User: Which surface of the target, a STAS/SEC14 domain-containing protein, does this 63-residue minibinder cover?

Target: MNNENPRIEWSQISGKECLRFIFGERLTVKEAEVAISEWRKAFQSRIDKSIILIWDCNKMKGYDSDARVKWTEALKEMKSQIDSIWLISESQIIRMGASVMGFFTSLEIKAISSEAEIAV

Starting binder: QLEEFLKKNLKEFIKFVKDFIEYIKERAEDGDEEERELAEDELKFFKRPLREYEKIYRELLKQ

Expert: Two binder helices cover a largely hydrophobic patch running from the target's Ile93 to Phe104, along with a more polar flank that includes its Lys61, Tyr63 and Arg68. All structures and binding effects here are computed, not measured.

User: Would the binder's E42M mutant be a stronger or a weaker candidate?

Expert: Weaker, the prediction suggests. The binder's Glu42 hydrogen-bonds to the target's Tyr63 and forms a salt bridge with its Arg68. Methionine cannot replace that polar chemistry, but the mutant has no reliable pose, so the cause is uncertain.

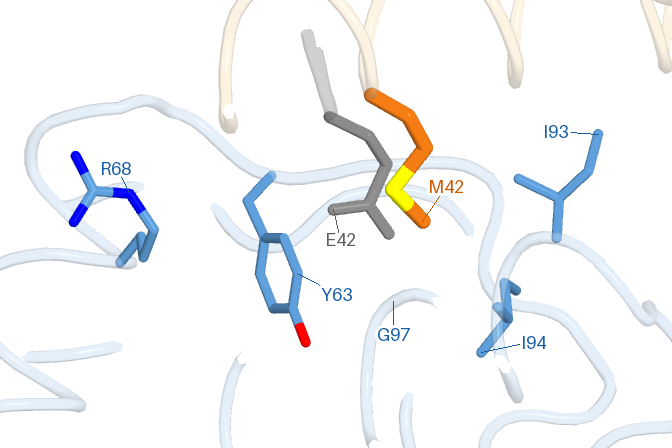
E42M near the target's Tyr63 and Arg68, with the old side chain gray, the new one orange and target residues blue. Only one of the repeated predictions is pictured each time, with dashes for its possible hydrogen bonds; the text counts only contacts that most of the models share.

User: How does binding shift, if at all, with Y53S?

Expert: It isn't predicted to shift appreciably. Tyr53, on the binder's second helix, rests against the target's Phe104, which serine only grazes. That ring contact appears dispensable. The starting design remains the running best.

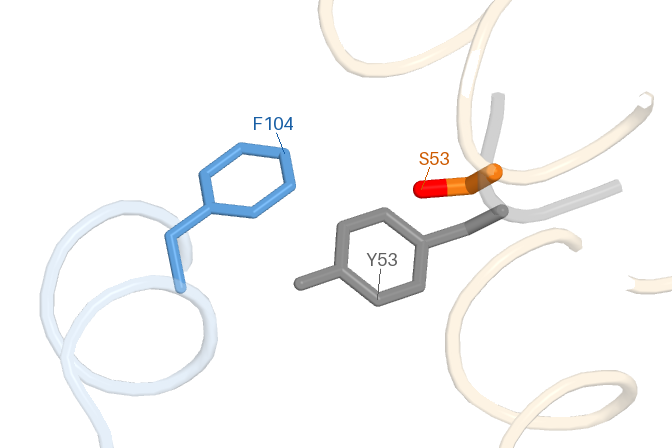
Y53S beside the target's Phe104.

User: Is F46M going to bind worse?

Expert: No, about equally in the prediction. The binder's Phe46 touches the target's Arg68, Gly97, Val100 and Phe104, while methionine keeps only Val100. The neighbouring binder Phe45 picks up Phe104, which may compensate.

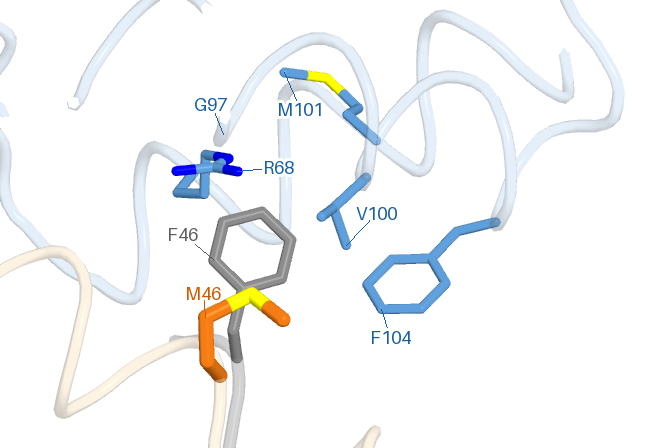
F46M among the target's Arg68, Gly97, Val100 and Phe104.

User: Would F20Y bind better or worse than the running best?

Expert: Worse, as modelled. Phe20, on the binder's first helix, lies across the target's Met96, Gly97 and Val100. Tyrosine gives no dependable pose, perhaps because its hydroxyl is hard to accommodate on that nonpolar surface.

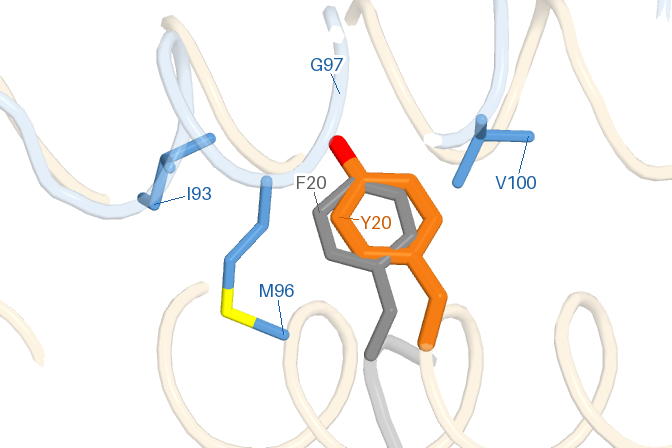
F20Y against the target's Met96, Gly97 and Val100.

User: Would F16Y+F20L+E42T+F45L be a stronger or a weaker candidate?

Expert: Weaker, by prediction, with no settled pose. Besides the binder's Phe20 and Glu42, this replaces its Phe16, which meets the target's Ser99 and Val100, and its Phe45, which meets the target's Tyr63, Arg68 and Val69. Losing two rings may thin the packing, but no single replacement can be blamed.

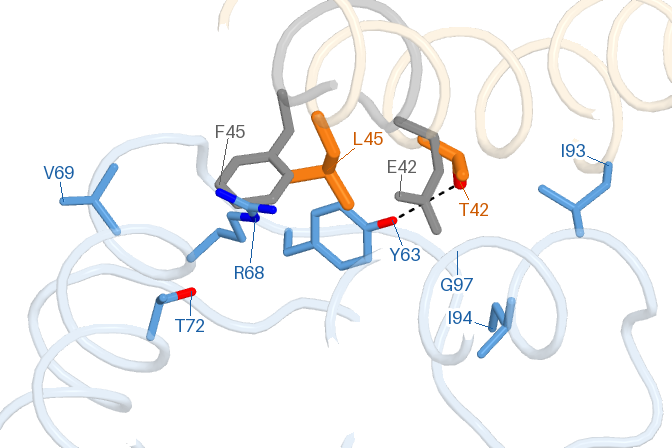
E42T+F45L near the target's Tyr63, Arg68 and Val69.

User: How does binding shift with F16Y+Y23F+R27V+F46M?

Expert: It stays about level in the prediction. The binder's Tyr16 keeps the target's Val100, Phe23 keeps Gln92 and Met96, and Val27 keeps Ile93. Binder Met46 again holds only Val100. The replacements are largely nonpolar, which may explain why this patch tolerates them.

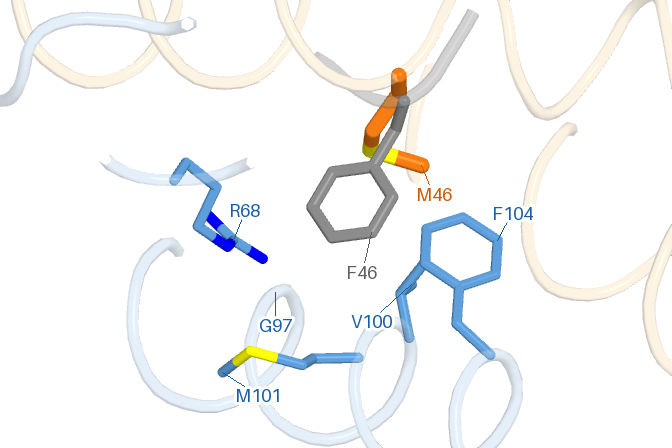
F46M near the target's Gly97, Val100 and Phe104.

User: Is F16R+D41V going to bind worse?

Expert: Yes, far worse, the prediction says. The binder's Asp41 forms a salt bridge with the target's Arg26 and hydrogen-bonds with its Tyr63. Valine removes that charge, while arginine introduces one beside the target's Val100. With two replacements and no credible pose, the cause stays open.

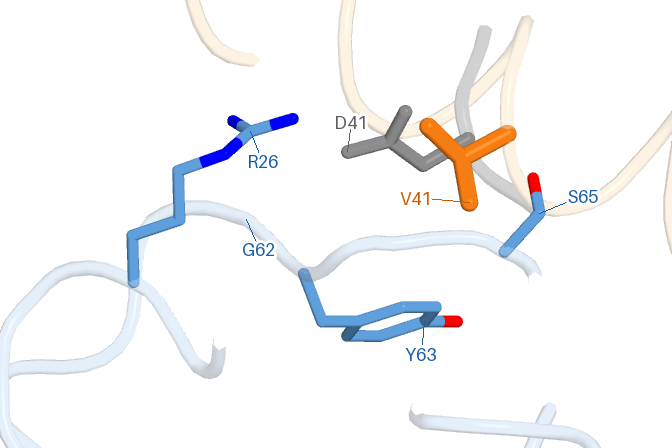
D41V near the target's Arg26 and Tyr63.

User: Would Y23L+L38A bind better or worse than the running best?

Expert: Far worse, as computed, and its placement is uncertain. The binder's Tyr23 covers the target's Gln92, Ile93 and Met96, and its Leu38 meets the target's Lys61, Ile93 and Ile94. Shrinking both plausibly leaves Ile93 poorly covered.

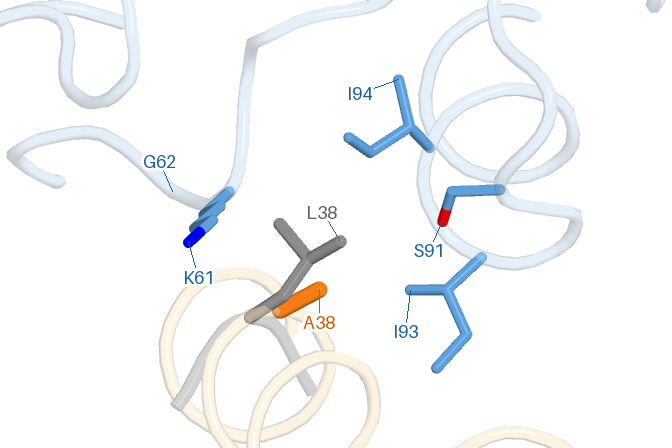
L38A near the target's Lys61, Ile93 and Ile94.

User: Would F20N be a stronger or a weaker candidate?

Expert: Much weaker, the prediction indicates, with no trustworthy pose. A small polar amide replaces the binder's ring over the target's Met96, Gly97 and Val100. Glycine has no side chain, so this spot probably needs a broad nonpolar group to fill it.

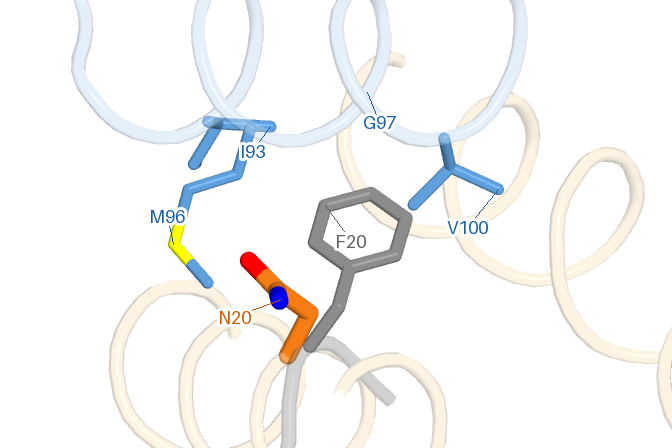
F20N laid onto the earlier design's pose, by the target's Met96, Gly97 and Val100.

User: How does binding shift with F20L+E34G?

Expert: Downward, in the prediction, and the pose is unresolved. Leucine is hydrophobic but lacks the flat face of the binder's Phe20. Glycine removes the binder's Glu34 salt bridge to the target's Lys61 and may loosen the helix. Either could matter.

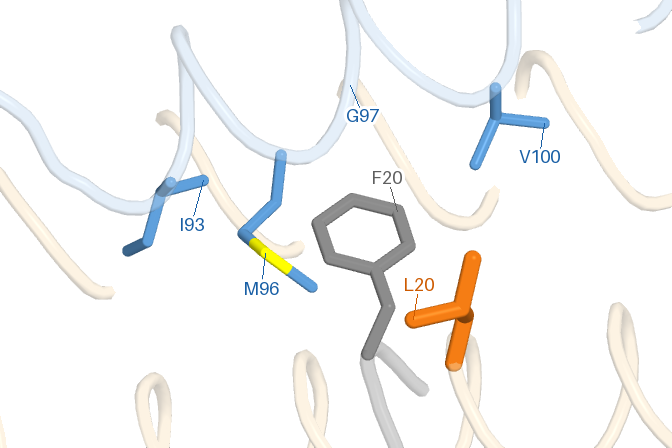
F20L by the target's Met96, Gly97 and Val100.

User: Is E42V going to bind worse?

Expert: No, about equally, as modelled. The binder's Val42 keeps the target's Ile93 but gives up the bonds to its Tyr63 and Arg68. Those bonds therefore seem optional, and their loss alone cannot explain E42M. Compact valine may simply fit where methionine does not.

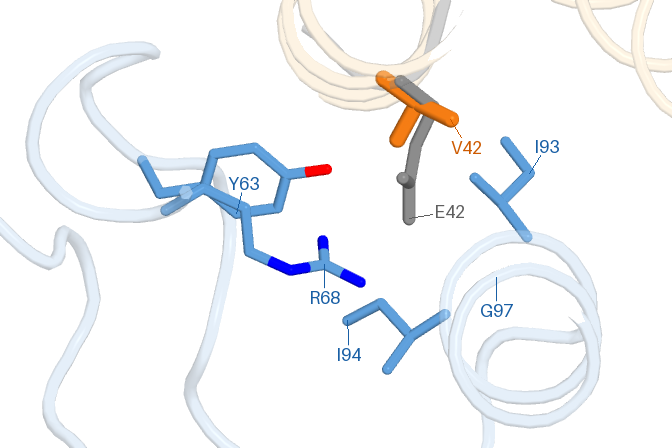
E42V among the target's Tyr63, Arg68 and Ile93.

User: Would D41V alone bind better or worse than the running best?

Expert: Better, by prediction, so it becomes the running best. The binder's Val41 loses the salt bridge to the target's Arg26 and the hydrogen bonds to its Tyr63, but still rests against that tyrosine. The binder's Leu38 now reaches Tyr63 too, and its Phe45 gains the target's Thr72. Nonpolar packing may be worth more here than polar bonds that compete with water.

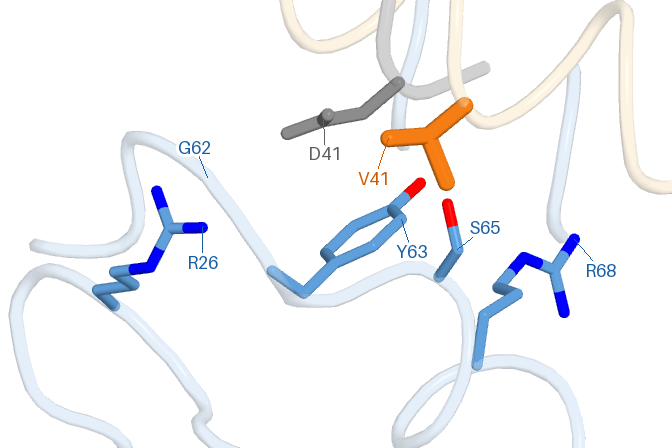
D41V beside the target's Arg26, Tyr63 and Ser65.

User: Would adding F46W make a stronger or a weaker candidate?

Expert: Stronger, the prediction suggests, and it is carried forward. The binder's Trp46 keeps the target's Val100, Met101 and Phe104, though it loses Gly97. The binder's Phe45 gains Met101 and its Phe16 gains the target's Phe103. The larger ring probably fills this hydrophobic area more completely.

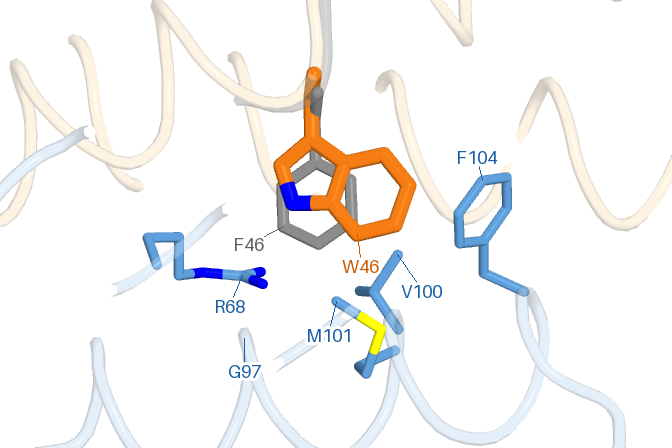
F46W against the target's Val100, Met101 and Phe104.

User: How does binding shift with F16K+E35L?

Expert: It shows no clear predicted shift, so neither is kept. The binder's Lys16 loses the target's Ser99 and Val100 but retains Phe103. Binder Leu35 touches the target's Ile93 just as glutamate does. A ring at position 16 seems unnecessary, though opposing effects could cancel.

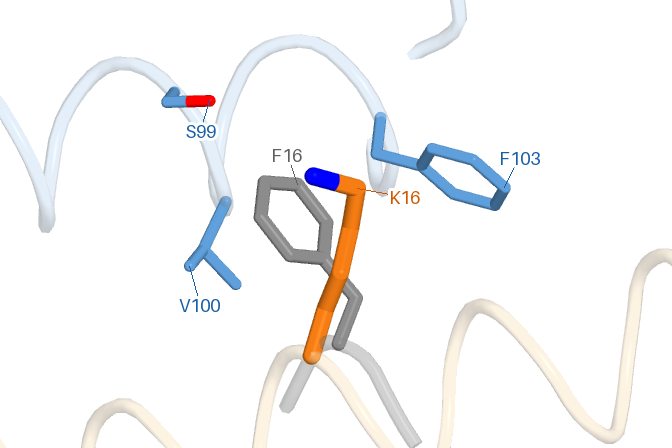
F16K near the target's Ser99, Val100 and Phe103.

User: Is N9H+F13V going to bind worse?

Expert: No, it is predicted to bind better, and both are kept. The binder's His9 brushes the target's Phe103, as asparagine does, and also Ser106. Binder Val13 retains the target's Phe103 and Phe104, and binder Val17 regains Val100. Less bulk may let the first helix settle closer, but the two effects cannot be separated.

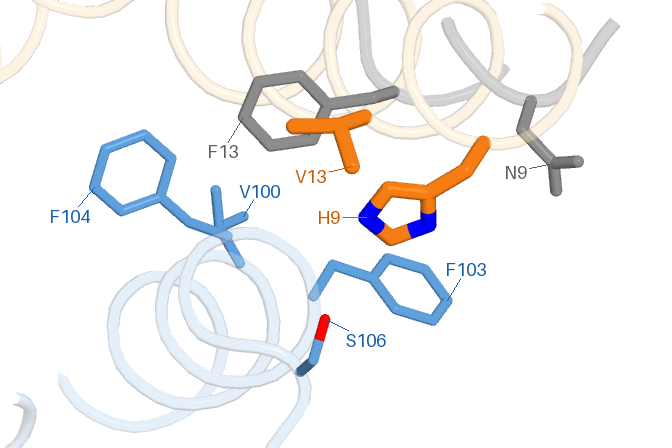
N9H+F13V near the target's Phe103, Phe104 and Ser106.

User: Would F16R+Y23F+R27K+R48E bind better or worse than the running best?

Expert: Better, as computed, and all four carry forward. The binder's Arg16 keeps only the target's Phe103, Phe23 still covers Gln92, Ile93 and Met96, and Lys27 still meets Ile93. Binder position 48 has no lasting target contact either way. These contacts don't explain the gain. Arg16 and Val41 now coexist in the binder, so their earlier poor showing apparently depends on the surrounding sequence.

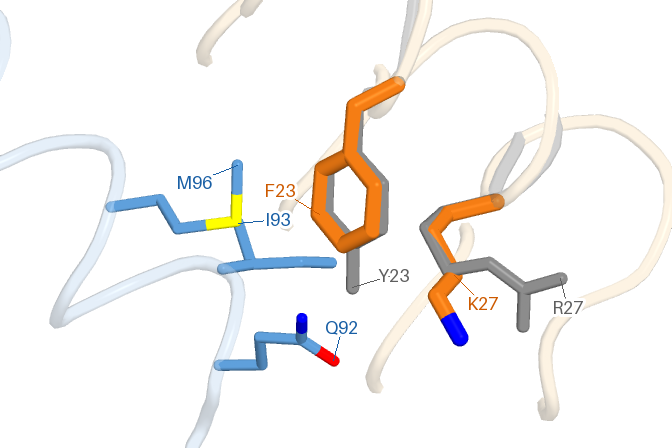
Y23F+R27K by the target's Gln92, Ile93 and Met96.

User: Would E33G+E34D+E35D+W46M be a stronger or a weaker candidate?

Expert: Far weaker, by prediction. The binder's Asp34 loses the salt bridge to the target's Lys61, and its Met46 loses the target's Met101. Binder Asp35 still touches the target's Ile93, and position 33 stays off the interface. Glycine and aspartate also favor helices less than glutamate does, so several causes are possible.

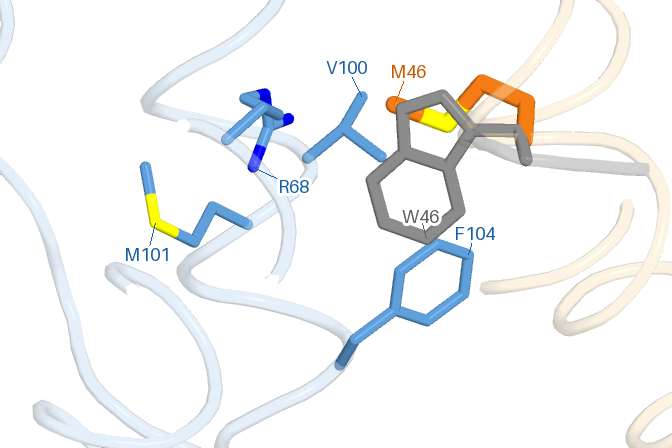
W46M near the target's Val100, Met101 and Phe104.

User: How does binding shift with R16M+F20M+K44L+F45D?

Expert: Sharply downward in the prediction, with no convincing pose. In the running best, the binder's Arg16 meets the target's Phe103, Lys44 meets Ser65, and Phe45 spans Arg68, Val69, Thr72 and Met101. Putting a charge in that last site while removing the binder's Phe20 ring is plausibly costly, though neither is tested separately.

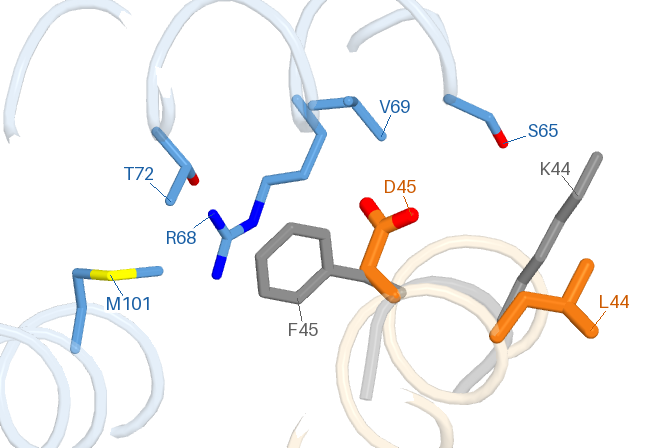
K44L+F45D laid onto the earlier design's pose, by the target's Ser65, Arg68, Val69 and Met101.

User: Which design comes out best overall?

Expert: The one carrying N9H+F13V+F16R+Y23F+R27K+D41V+F46W+R48E. It is predicted to bind far better than the start, and its interface is modelled with confidence.

Final binder: QLEEFLKKHLKEVIKRVKDFIEFIKEKAEDGDEEERELAEVELKFWKEPLREYEKIYRELLKQ

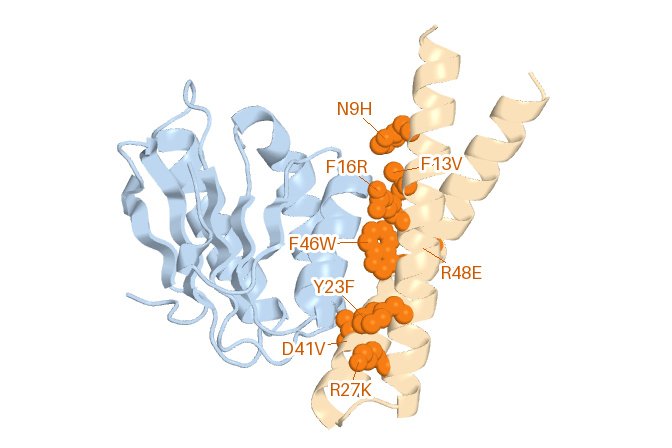
The final complex, with the target pale blue, the binder pale orange and side chains that differ from the start as orange spheres.

User: What does this target want from a binder?

Expert: The predictions favor a hydrophobic core. On the binder, that means phenylalanine at 20 over the target's Met96, Gly97 and Val100, tryptophan at 46 against its Met101 and Phe104, and valine at 41 on its Tyr63. They also support keeping the binder's Phe45, Leu38 and a ring at 23, although that evidence comes from combined replacements.

The binder's edges are more permissive: valine suits 13, a long basic side chain suits 16 in the right background, and 53 needs no ring. Among its polar residues, Glu34 may be worth keeping opposite the target's Lys61, while Glu42 can give way to valine. The predictions disfavor methionine at 42, polar groups at 20 and, less certainly, a charge at 45 or shrinking 23 and 38 together.